# Nanobody substitutions against quinol monooxygenase YgiN

The target is quinol monooxygenase YgiN from Novosphingobium.

Target sequence: MQITAIVRLEVKPESMDAISATMREAIDVASAKPDCAMIDVTLAANDDPVMYLYEKWSSQDALDAHVASDFMQDLLGKLPGWLTAPPQVTIARTLQNEPVEG

Starting nanobody, numbered sequentially rather than by an antibody scheme: QVQLVESGGGVVQPGRSLRLSCAASGSIRDIDTAGWYRQAPGKQRELVASIGISNGPANYADSVKGRFTISRDNSKNTMYLQMNSLKPEDTAVYYCYAIKIIPSRGGGWDVYWYWGQGTQVTVSS

Folding the sequences together gives this model.
């Protein structure tokens, strides 16, 4: 079952450049995996130092495997130095907009 | 809740070794990553070493690679930082940290950070 991960990151203003560079790498790493249908990393529309990630994965198992990867484990270890609070993560499933196809 | 208690800091001469310990109390089975940060006077807090509890390899800052080793003993709920060949530039307050990710009932994740109070390491003649 396809899932969406919606992530909100409250970034220390002085760390915005460092976390942005790492997030560009995160986009490349995630989007290279067949199980990642989409990843979008965005900034708050105002000047607040907040990032929003929107990721679609083929399954919970696929997302779990990505988080367990060396890249993500290294990234997780860096977040406390860049963020003012832990990430807020919501997992959602796609609302069906059509009946089941044959 | 998880509480982290550091020990092993102190004052040592350059070239000597120290071993920091971080004992965790409470339930730690859902901790995804843990490690050490340090903060020198006038500097930003920086990652020193991290280790994934479930299956990740250890990662190190370039400045400590080859000199410091992070390890864990899950039977004792304790993490260690072995610091060899200490230099004056290693002088800092060292903080143990842990990140716990718990599946929530609503299908999301609850992410928690835990920090120790810090232990001072001073490397000087």
């Amino acid at each position: 079952m396809q899932i969406t991960a919606i992530v909100r990151l409250e970034v220390k203003p002085e760390s915005m450049d460092a976390i942005s560079a790492t997030m560009r790498e995160a986009i490349d790493v995630a989007s290279a995996k067949p199980d990642c249908a989409m990843i979008d990393v965005t900034l708050a529309a105002n000047d607040d130092p907040v990032m929003y990630l929107y990721e679609k994965w083929s399954s919970q198992d696929a997302l779990d495997a990505h988080v367990a990867s060396d890249f993500m484990q290294d990234l997780l270890g860096k977040l406390p130095g860049w963020l003012t609070a832990p990430p807020q993560v919501t997992i959602a499933r796609t609302l069906q907009n059509e009946p089941v196809e044959g | 809740q998880v509480q982290l208690v550091e020990s092993g800091g102190g004052v040592v001469q350059p070239g000597r070794s120290l071993r920091l310990s971080c004992a965790a109390s409470g339930s730690i089975r859902d901790i995804d990553t843990a490690g050490w940060y340090r903060q020198a006077p006038g500097k930003q807090r920086e990652l020193v070493a991290s280790i994934g509890i479930s299956n990740g390899p250890a990662n190190y800052a370039d400045s400590v690679k080859g000199r410091f080793t992070i390890s864990r003993d899950n039977s004792k709920n304790t993490m260690y930082l072995q610091m060899n060949s200490l230099k004056p530039e290693d002088t800092a307050v060292y903080y143990c940290y842990a990140i716990k990710i718990i599946p929530s009932r609503g299908g999301g994740w609850d992410v928690y950070w835990y920090w120790g109070q810090g232990t001072q390491v001073t490397v000087s003649s």

Every structure and binding outcome here comes from computation rather than experiment.

## Candidate 1: G52D

Is the G52D variant predicted to be a stronger binder than the parent sequence, or a weaker one?

A weaker one. The binder's Gly52, in CDR2, only grazes target Gln73, and with aspartate the complex cannot be placed reliably. A negative charge may be unwelcome beside a target helix that already carries Asp70 and Asp74.

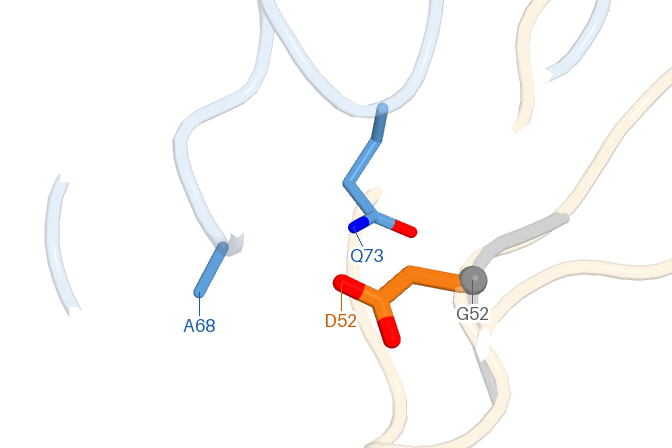
G52D laid onto the parent's pose near target Ala68 and Gln73, with the old side chain gray, the new one orange and target residues blue. Dashes in these pictures mark polar contacts in a single prediction; the text goes by what most predictions agree on, which may be fewer bonds.

## Candidate 2: G52Q

Does the G52Q variant gain or lose predicted affinity compared with the parent sequence?

It loses affinity. Again, glycine's faint touch on target Gln73 gives way to an uncertain pose. Glutamine is neutral, so charge alone cannot explain both results; polar side chains may fit poorly here. Gly52 stays.

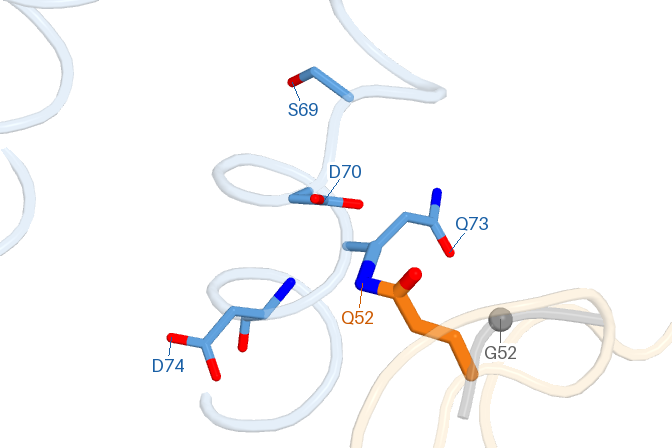
G52Q with target Ser69, Asp70, Gln73 and Asp74.

## Candidate 3: T33I

Is T33I expected to compromise recognition of the target?

No, predicted recognition improves. The binder's Thr33, in CDR1, brushes target Gln73, Leu76 and Gly77, whereas isoleucine packs against Gln73 and Leu76. A nonpolar side chain probably suits the leucine and the glutamine's carbon stem better than a hydroxyl does. T33I enters the parent sequence.

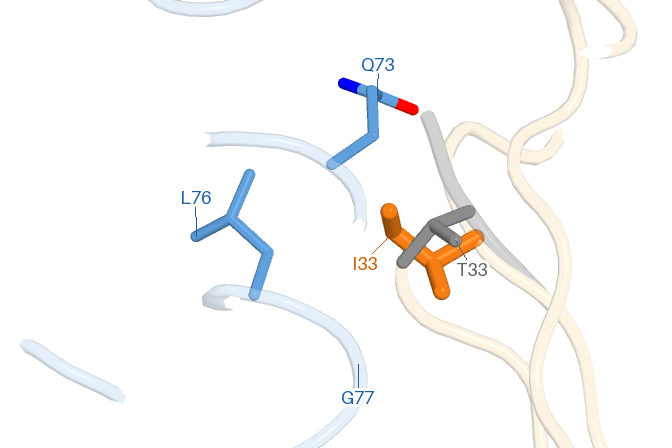
T33I with target Gln73, Leu76 and Gly77.

## Candidate 4: G107M

Is the G107M variant modelled to bind less or more avidly than the parent sequence?

About equally avidly. The binder's Gly107, in CDR3, lies at the edge of contact with Ile91 on a target strand. Met107 forms a backbone hydrogen bond with that residue, but such a bond does not use the new side chain, which finds no steady packing. The substitution is dropped.

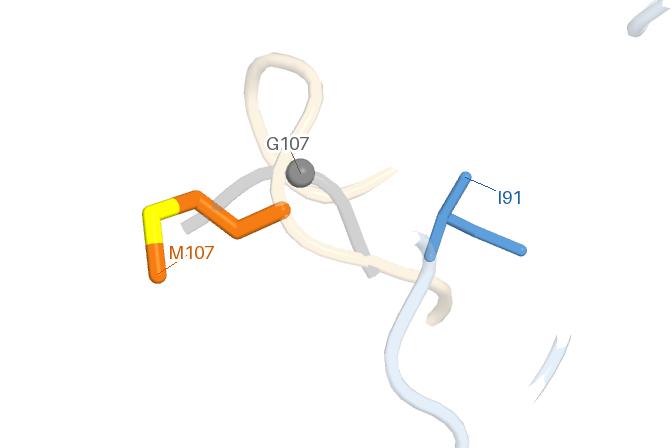
G107M with target Ile91.

## Candidate 5: V111R

What is V111R likely to do to binding?

It is predicted to diminish binding sharply. The binder's Val111, in CDR3, rests on Pro86 and Pro87 in a target loop, and the arginine variant has no dependable pose. Proline rings offer a nonpolar surface with nothing to balance a charge, which probably favors the compact valine. Val111 stays.

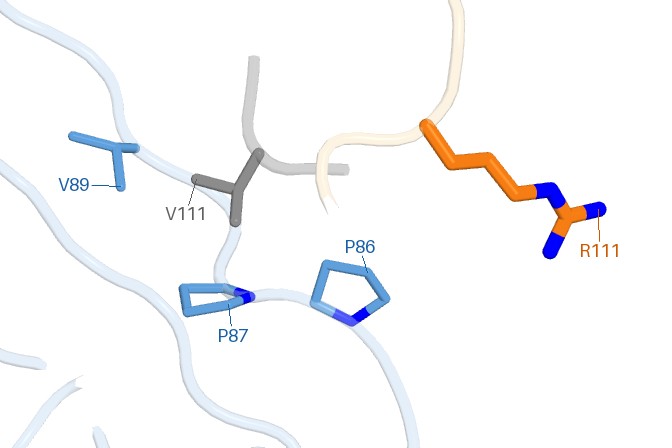
V111R laid onto the parent's pose, with target Pro86, Pro87 and Val89.

## Candidate 6: D32N

Which better describes the D32N variant in the model: a stronger binder than the parent sequence, or a weaker one?

A stronger binder. The binder's Asp32, in CDR1, hardly reaches target Gln73, while asparagine hydrogen-bonds to it. The amide can donate as well as accept, and losing a negative charge near an acidic helix may also help. D32N is carried forward.

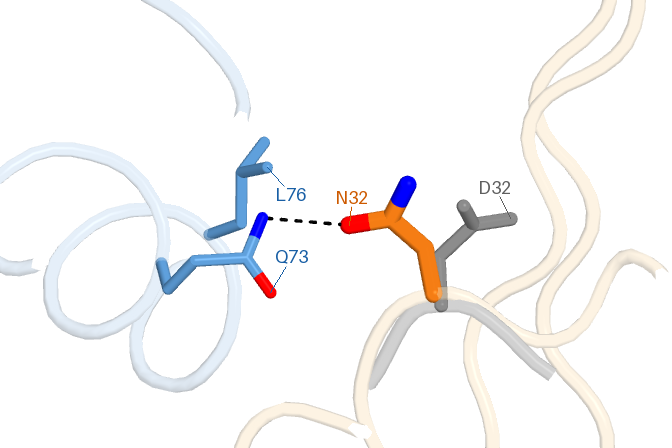
D32N with target Gln73 and Leu76.

## Candidate 7: G107Y+W109M

Does the G107Y+W109M variant gain or lose computed affinity relative to the parent sequence?

It gains affinity. In CDR3, Met109 covers the same hydrophobic target residues as Trp109 (Leu63, Val67 and Val89) but lacks its backbone hydrogen bond to Val89. Tyr107 only skims target Ile91, giving up the backbone bond that Gly107 makes in the current parent. These contacts do not explain the gain, and neither substitution can be credited alone. Both are kept.

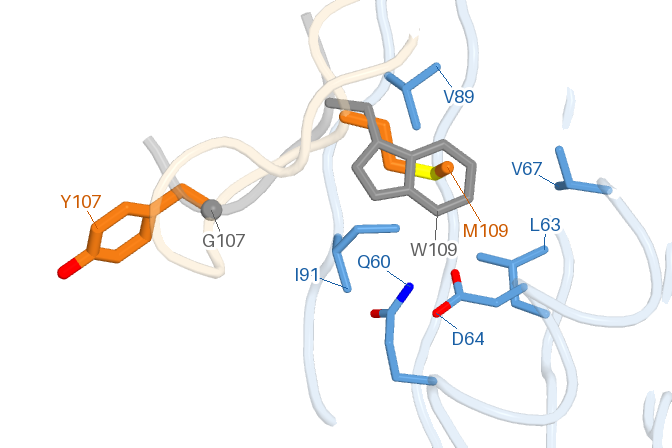
G107Y+W109M with target Gln60, Leu63, Asp64, Val67, Val89 and Ile91.

## Candidate 8: I33V+W113F

Does I33V+W113F compromise predicted recognition?

No, recognition is essentially unaffected. The binder's Val33 retains isoleucine's packing on target Gln73 and Leu76. In CDR3, Trp113 spreads over target Leu79, Pro80, Leu83, Ala85, Pro86 and Pro87, and the smaller phenylalanine keeps all but Ala85. Binder Tyr97 gains packing on target Gly77, as do Ile99 and Ile101 on Leu76, perhaps offsetting the loss. The parent sequence is unchanged.

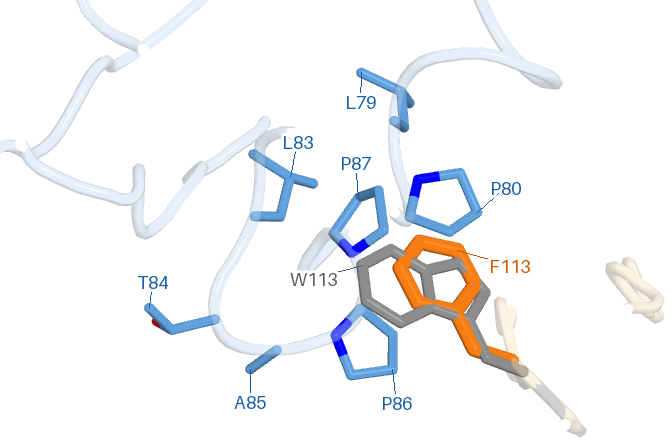
W113F with target Leu79, Pro80 and Leu83 through Pro87.

## Candidate 9: M109I

Would the M109I variant be expected to bind less or more avidly than the parent sequence?

Less avidly. The binder's Met109 bridges target Leu63 and Val67 on a helix and Val89 on a strand. Isoleucine packs on Val89 and Ile91 and makes a backbone hydrogen bond to Val89, but leaves the helix. Its shorter, branched side chain apparently cannot span both surfaces, so Met109 stays.

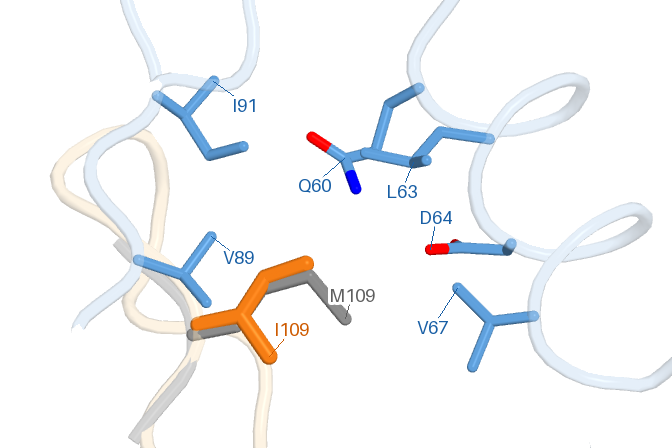
M109I with target Gln60, Leu63, Asp64, Val67, Val89 and Ile91.

## Candidate 10: I99V

What is I99V predicted to do to binding?

Likely very little. The binder's Ile99, in CDR3, leans on target Pro80, whereas valine merely brushes Leu76. The lost contact may matter little because binder Tyr37, Trp113 and Trp115 also cover Pro80 in the parent. Ile99 is retained.

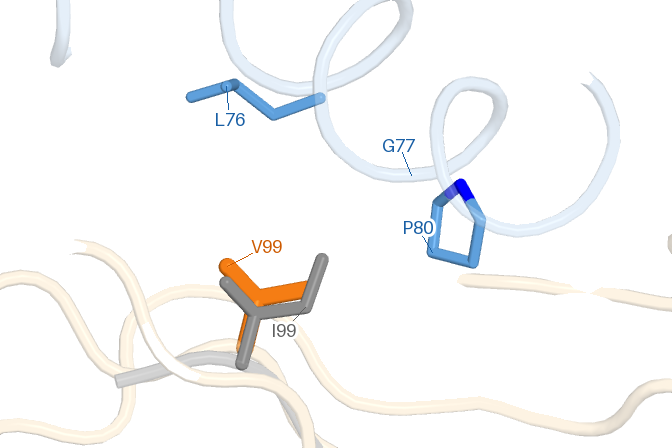
I99V with target Leu76, Gly77 and Pro80.

## Candidate 11: W113E

Is the W113E variant computed to be a stronger or a weaker binder than the parent sequence?

A much weaker one. The binder's Trp113 lies across target Leu79, Pro80, Leu83, Ala85, Pro86 and Pro87, and no trustworthy pose emerges with glutamate. Removing a broad ring and setting a charge against this nonpolar patch probably both carry a cost. Trp113 stays.

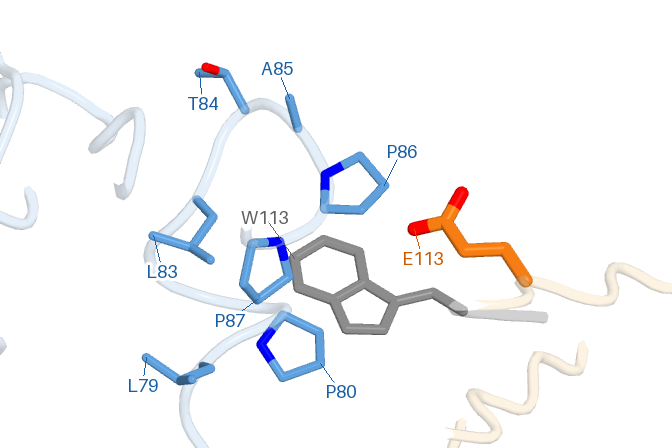
W113E with target Leu79, Pro80 and Leu83 through Pro87.

## Candidate 12: P103R

Compared with the parent sequence, does the P103R variant gain or lose modelled affinity?

It gains affinity. The binder's Pro103, in CDR3, has no lasting contact with the target. Arginine packs against target Gln60 and forms salt bridges with Asp61 and Asp64, while the backbone of binder Gly108 gains a hydrogen bond to Gln60. A long, positive side chain appears well matched to this acidic stretch of helix. P103R joins the parent sequence.

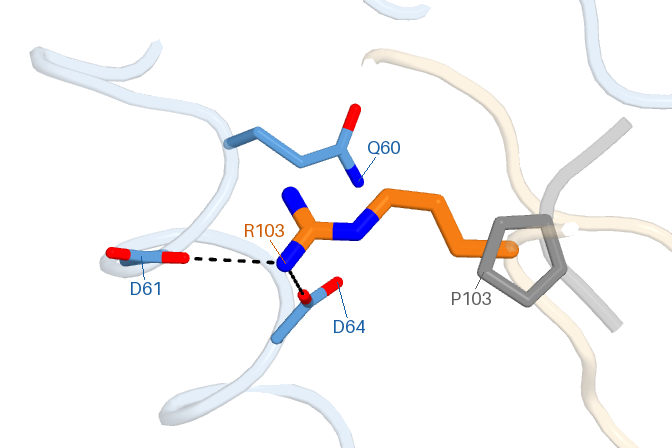
P103R with target Gln60, Asp61 and Asp64.

## Candidate 13: I33V+G52I+P57K

Is I33V+G52I+P57K predicted to compromise recognition?

No, predicted recognition improves. The binder's Val33 keeps target Gln73 but lets go of Leu76. In CDR2, Ile52 packs on target Asp70 and Gln73, where glycine scarcely touched Gln73, and Lys57 trades proline's packing on Asp70 for a salt bridge with Asp74.

Elsewhere, binder Asn32 gains packing on target Gln73, Asn55 hydrogen-bonds to Asp70 and Ile99 meets Leu76, while Asn59 leaves Asp74. Position 52 evidently has room for a side chain, which suggests that polarity or shape counted against aspartate and glutamine. No single substitution can claim the gain, and all three are carried forward.

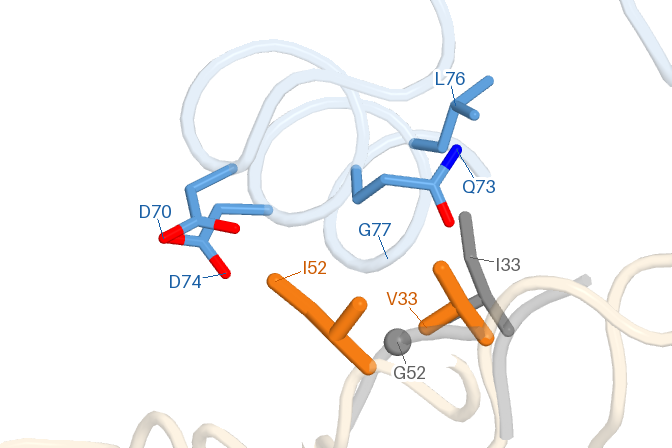
I33V and G52I with target Asp70, Gln73, Asp74, Leu76 and Gly77.

## Candidate 14: I31F

In the model, does the I31F variant bind less or more avidly than the parent sequence?

About equally avidly. Neither isoleucine nor phenylalanine at this CDR1 position keeps in touch with the target. Neighboring Asn32 loses its hydrogen bond and packing with target Gln73 at no clear cost, so those contacts seem dispensable in this setting. I31F is not adopted.

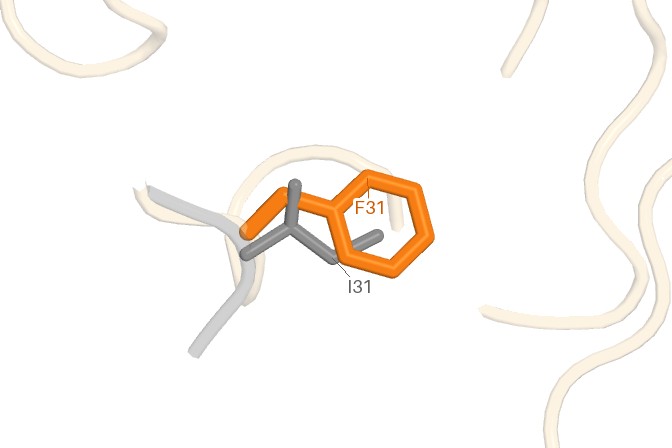
I31F, with no target residue near enough to be drawn.

## Candidate 15: A34I+W113F

What is A34I+W113F expected to do to binding?

Likely diminish it greatly. The binder's Phe113 reaches the same target residues as tryptophan, and CDR1 position 34 makes no stable target contact as alanine or isoleucine. However, binder Asn32 and Val33 lose their packing on target Gln73, and framework Gln44 loses its hydrogen bond to target Glu14.

Position 34 usually faces a nanobody's core, so added bulk might displace CDR1. Since W113F was tolerated in candidate 8, A34I is the likelier cause, though it is not tested alone. Neither is kept.

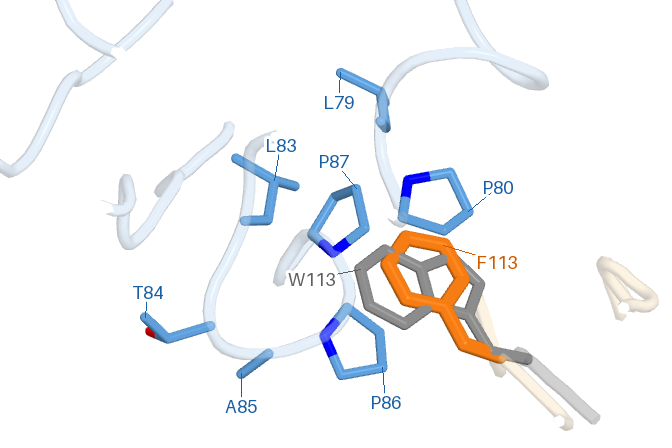
W113F, from the A34I+W113F variant, with target Leu79, Pro80 and Leu83 through Pro87.

## Candidate 16: W113M

Is the W113M variant predicted to be a stronger binder than the parent sequence, or a weaker one?

A weaker one. Methionine keeps tryptophan's contacts with target Leu79, Pro80, Pro86 and Pro87 but misses Leu83 and Ala85, and binder Val111 slips off Pro86. Hydrophobicity alone seems insufficient; a flat aromatic ring probably fits this proline-rich surface better. Trp113 stays.

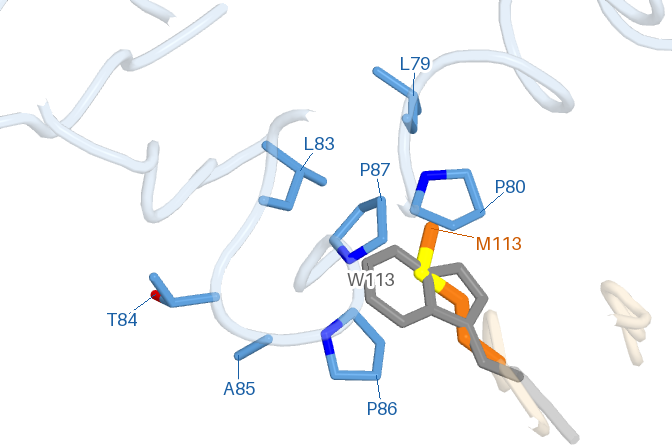
W113M with target Leu79, Pro80 and Leu83 through Pro87.

## Candidate 17: M109R

Does the M109R variant gain or lose predicted affinity against the parent sequence?

It loses affinity. Arginine keeps methionine's packing on target Leu63 and Val89 and adds Ile91 and a salt bridge with Asp64, but misses Val67. Binder Arg103 loses its bridge to target Asp61, and Asn32 parts from Gln73, although Lys57 gains packing on Asp70.

The two arginines may compete for one acidic patch. Isoleucine also missed target Val67, whereas tryptophan and methionine reach it, suggesting that this contact matters. Met109 stays.

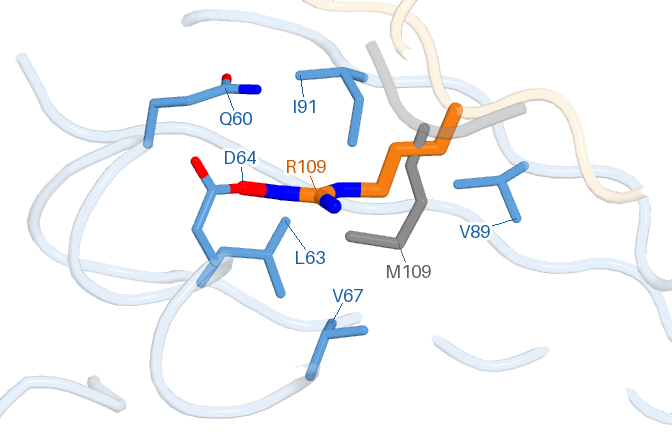
M109R with target Gln60, Leu63, Asp64, Val67, Val89 and Ile91.

## Candidate 18: S104P+V111I+W113F

Does S104P+V111I+W113F compromise computed recognition of the target?

No, recognition is about the same. In CDR3, position 104 stays clear of the target as serine or proline. Ile111 holds target Pro87 but loses valine's contact with Pro86, and Phe113 keeps tryptophan's footprint except for Leu83. Binder Asn59 gains a hydrogen bond to target Asp74, while Gln44 loses its bond to Glu14. Preserving nonpolar and aromatic character over the prolines probably limits the effect. None of the three is adopted.

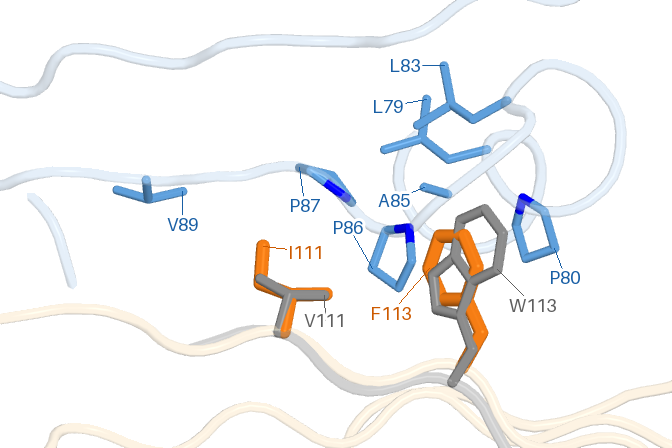
V111I and W113F with target Leu79, Pro80, Leu83, Ala85, Pro86, Pro87 and Val89.

## Candidate 19: I52V+N55H+Y97F

Is the I52V+N55H+Y97F variant modelled to bind less or more avidly than the parent sequence?

About equally avidly. In CDR2, Val52 keeps isoleucine's contact with target Gln73 but not Asp70, and His55 exchanges asparagine's hydrogen bond to Asp70 for glancing contact with Ala68 and Asp70. In CDR3, Phe97 still packs on target Gly77 but lacks tyrosine's hydrogen bond to its backbone and the contact with Pro80. Binder Asn32 also leaves Gln73. The contacts do not explain why these losses cost so little. The parent sequence stands.

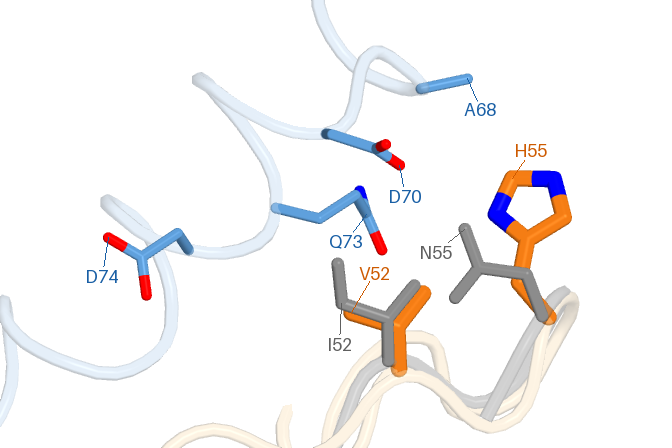
I52V and N55H with target Ala68, Asp70, Gln73 and Asp74.

## The resulting design and what the target wants

The best design is candidate 13, which differs from the start by D32N+T33V+G52I+P57K+P103R+G107Y+W109M. It has a confidently modelled interface and is predicted to bind far better than the starting nanobody.

Final sequence: QVQLVESGGGVVQPGRSLRLSCAASGSIRDINVAGWYRQAPGKQRELVASIIISNGKANYADSVKGRFTISRDNSKNTMYLQMNSLKPEDTAVYYCYAIKIIRSRGYGMDVYWYWGQGTQVTVSS

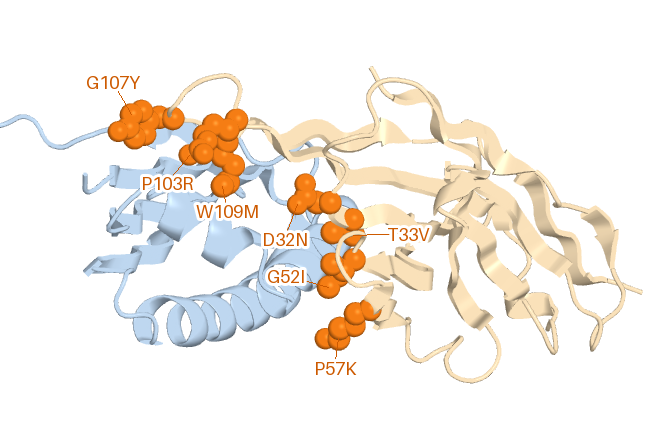
The whole final complex, with the target pale blue, the binder pale orange and side chains that differ from the start as orange spheres.

The predictions favor nonpolar cover for the target surface from Leu76 to Pro87. Binder position 113 needs an aromatic ring: tryptophan, or phenylalanine in some combinations. Position 111 suits a branched hydrophobic residue. Binder Ile99, Ile101 and framework Trp115 add packing, while Tyr37 and Tyr97 hydrogen-bond to the target backbone around Gly77, although the latter bond appears dispensable.

At binder position 109, the predictions favor a long nonpolar side chain that spans target Leu63, Val67 and Val89. Nearby, Tyr107 in the final model packs on target Met1, Ile3, Gln60 and Ile91. Positive charge is favored where it meets aspartates, most clearly binder Arg103 at target Asp61 and Asp64, and possibly Lys57 at Asp74. Around target Gln73, the better designs carry branched nonpolar residues at binder positions 33 and 52 and a neutral amide at 32.

The predictions argue against charge at binder positions 109, 111 and 113, against aspartate or glutamine at 52, against isoleucine at 109 and methionine at 113, and, less certainly, against extra bulk at 34.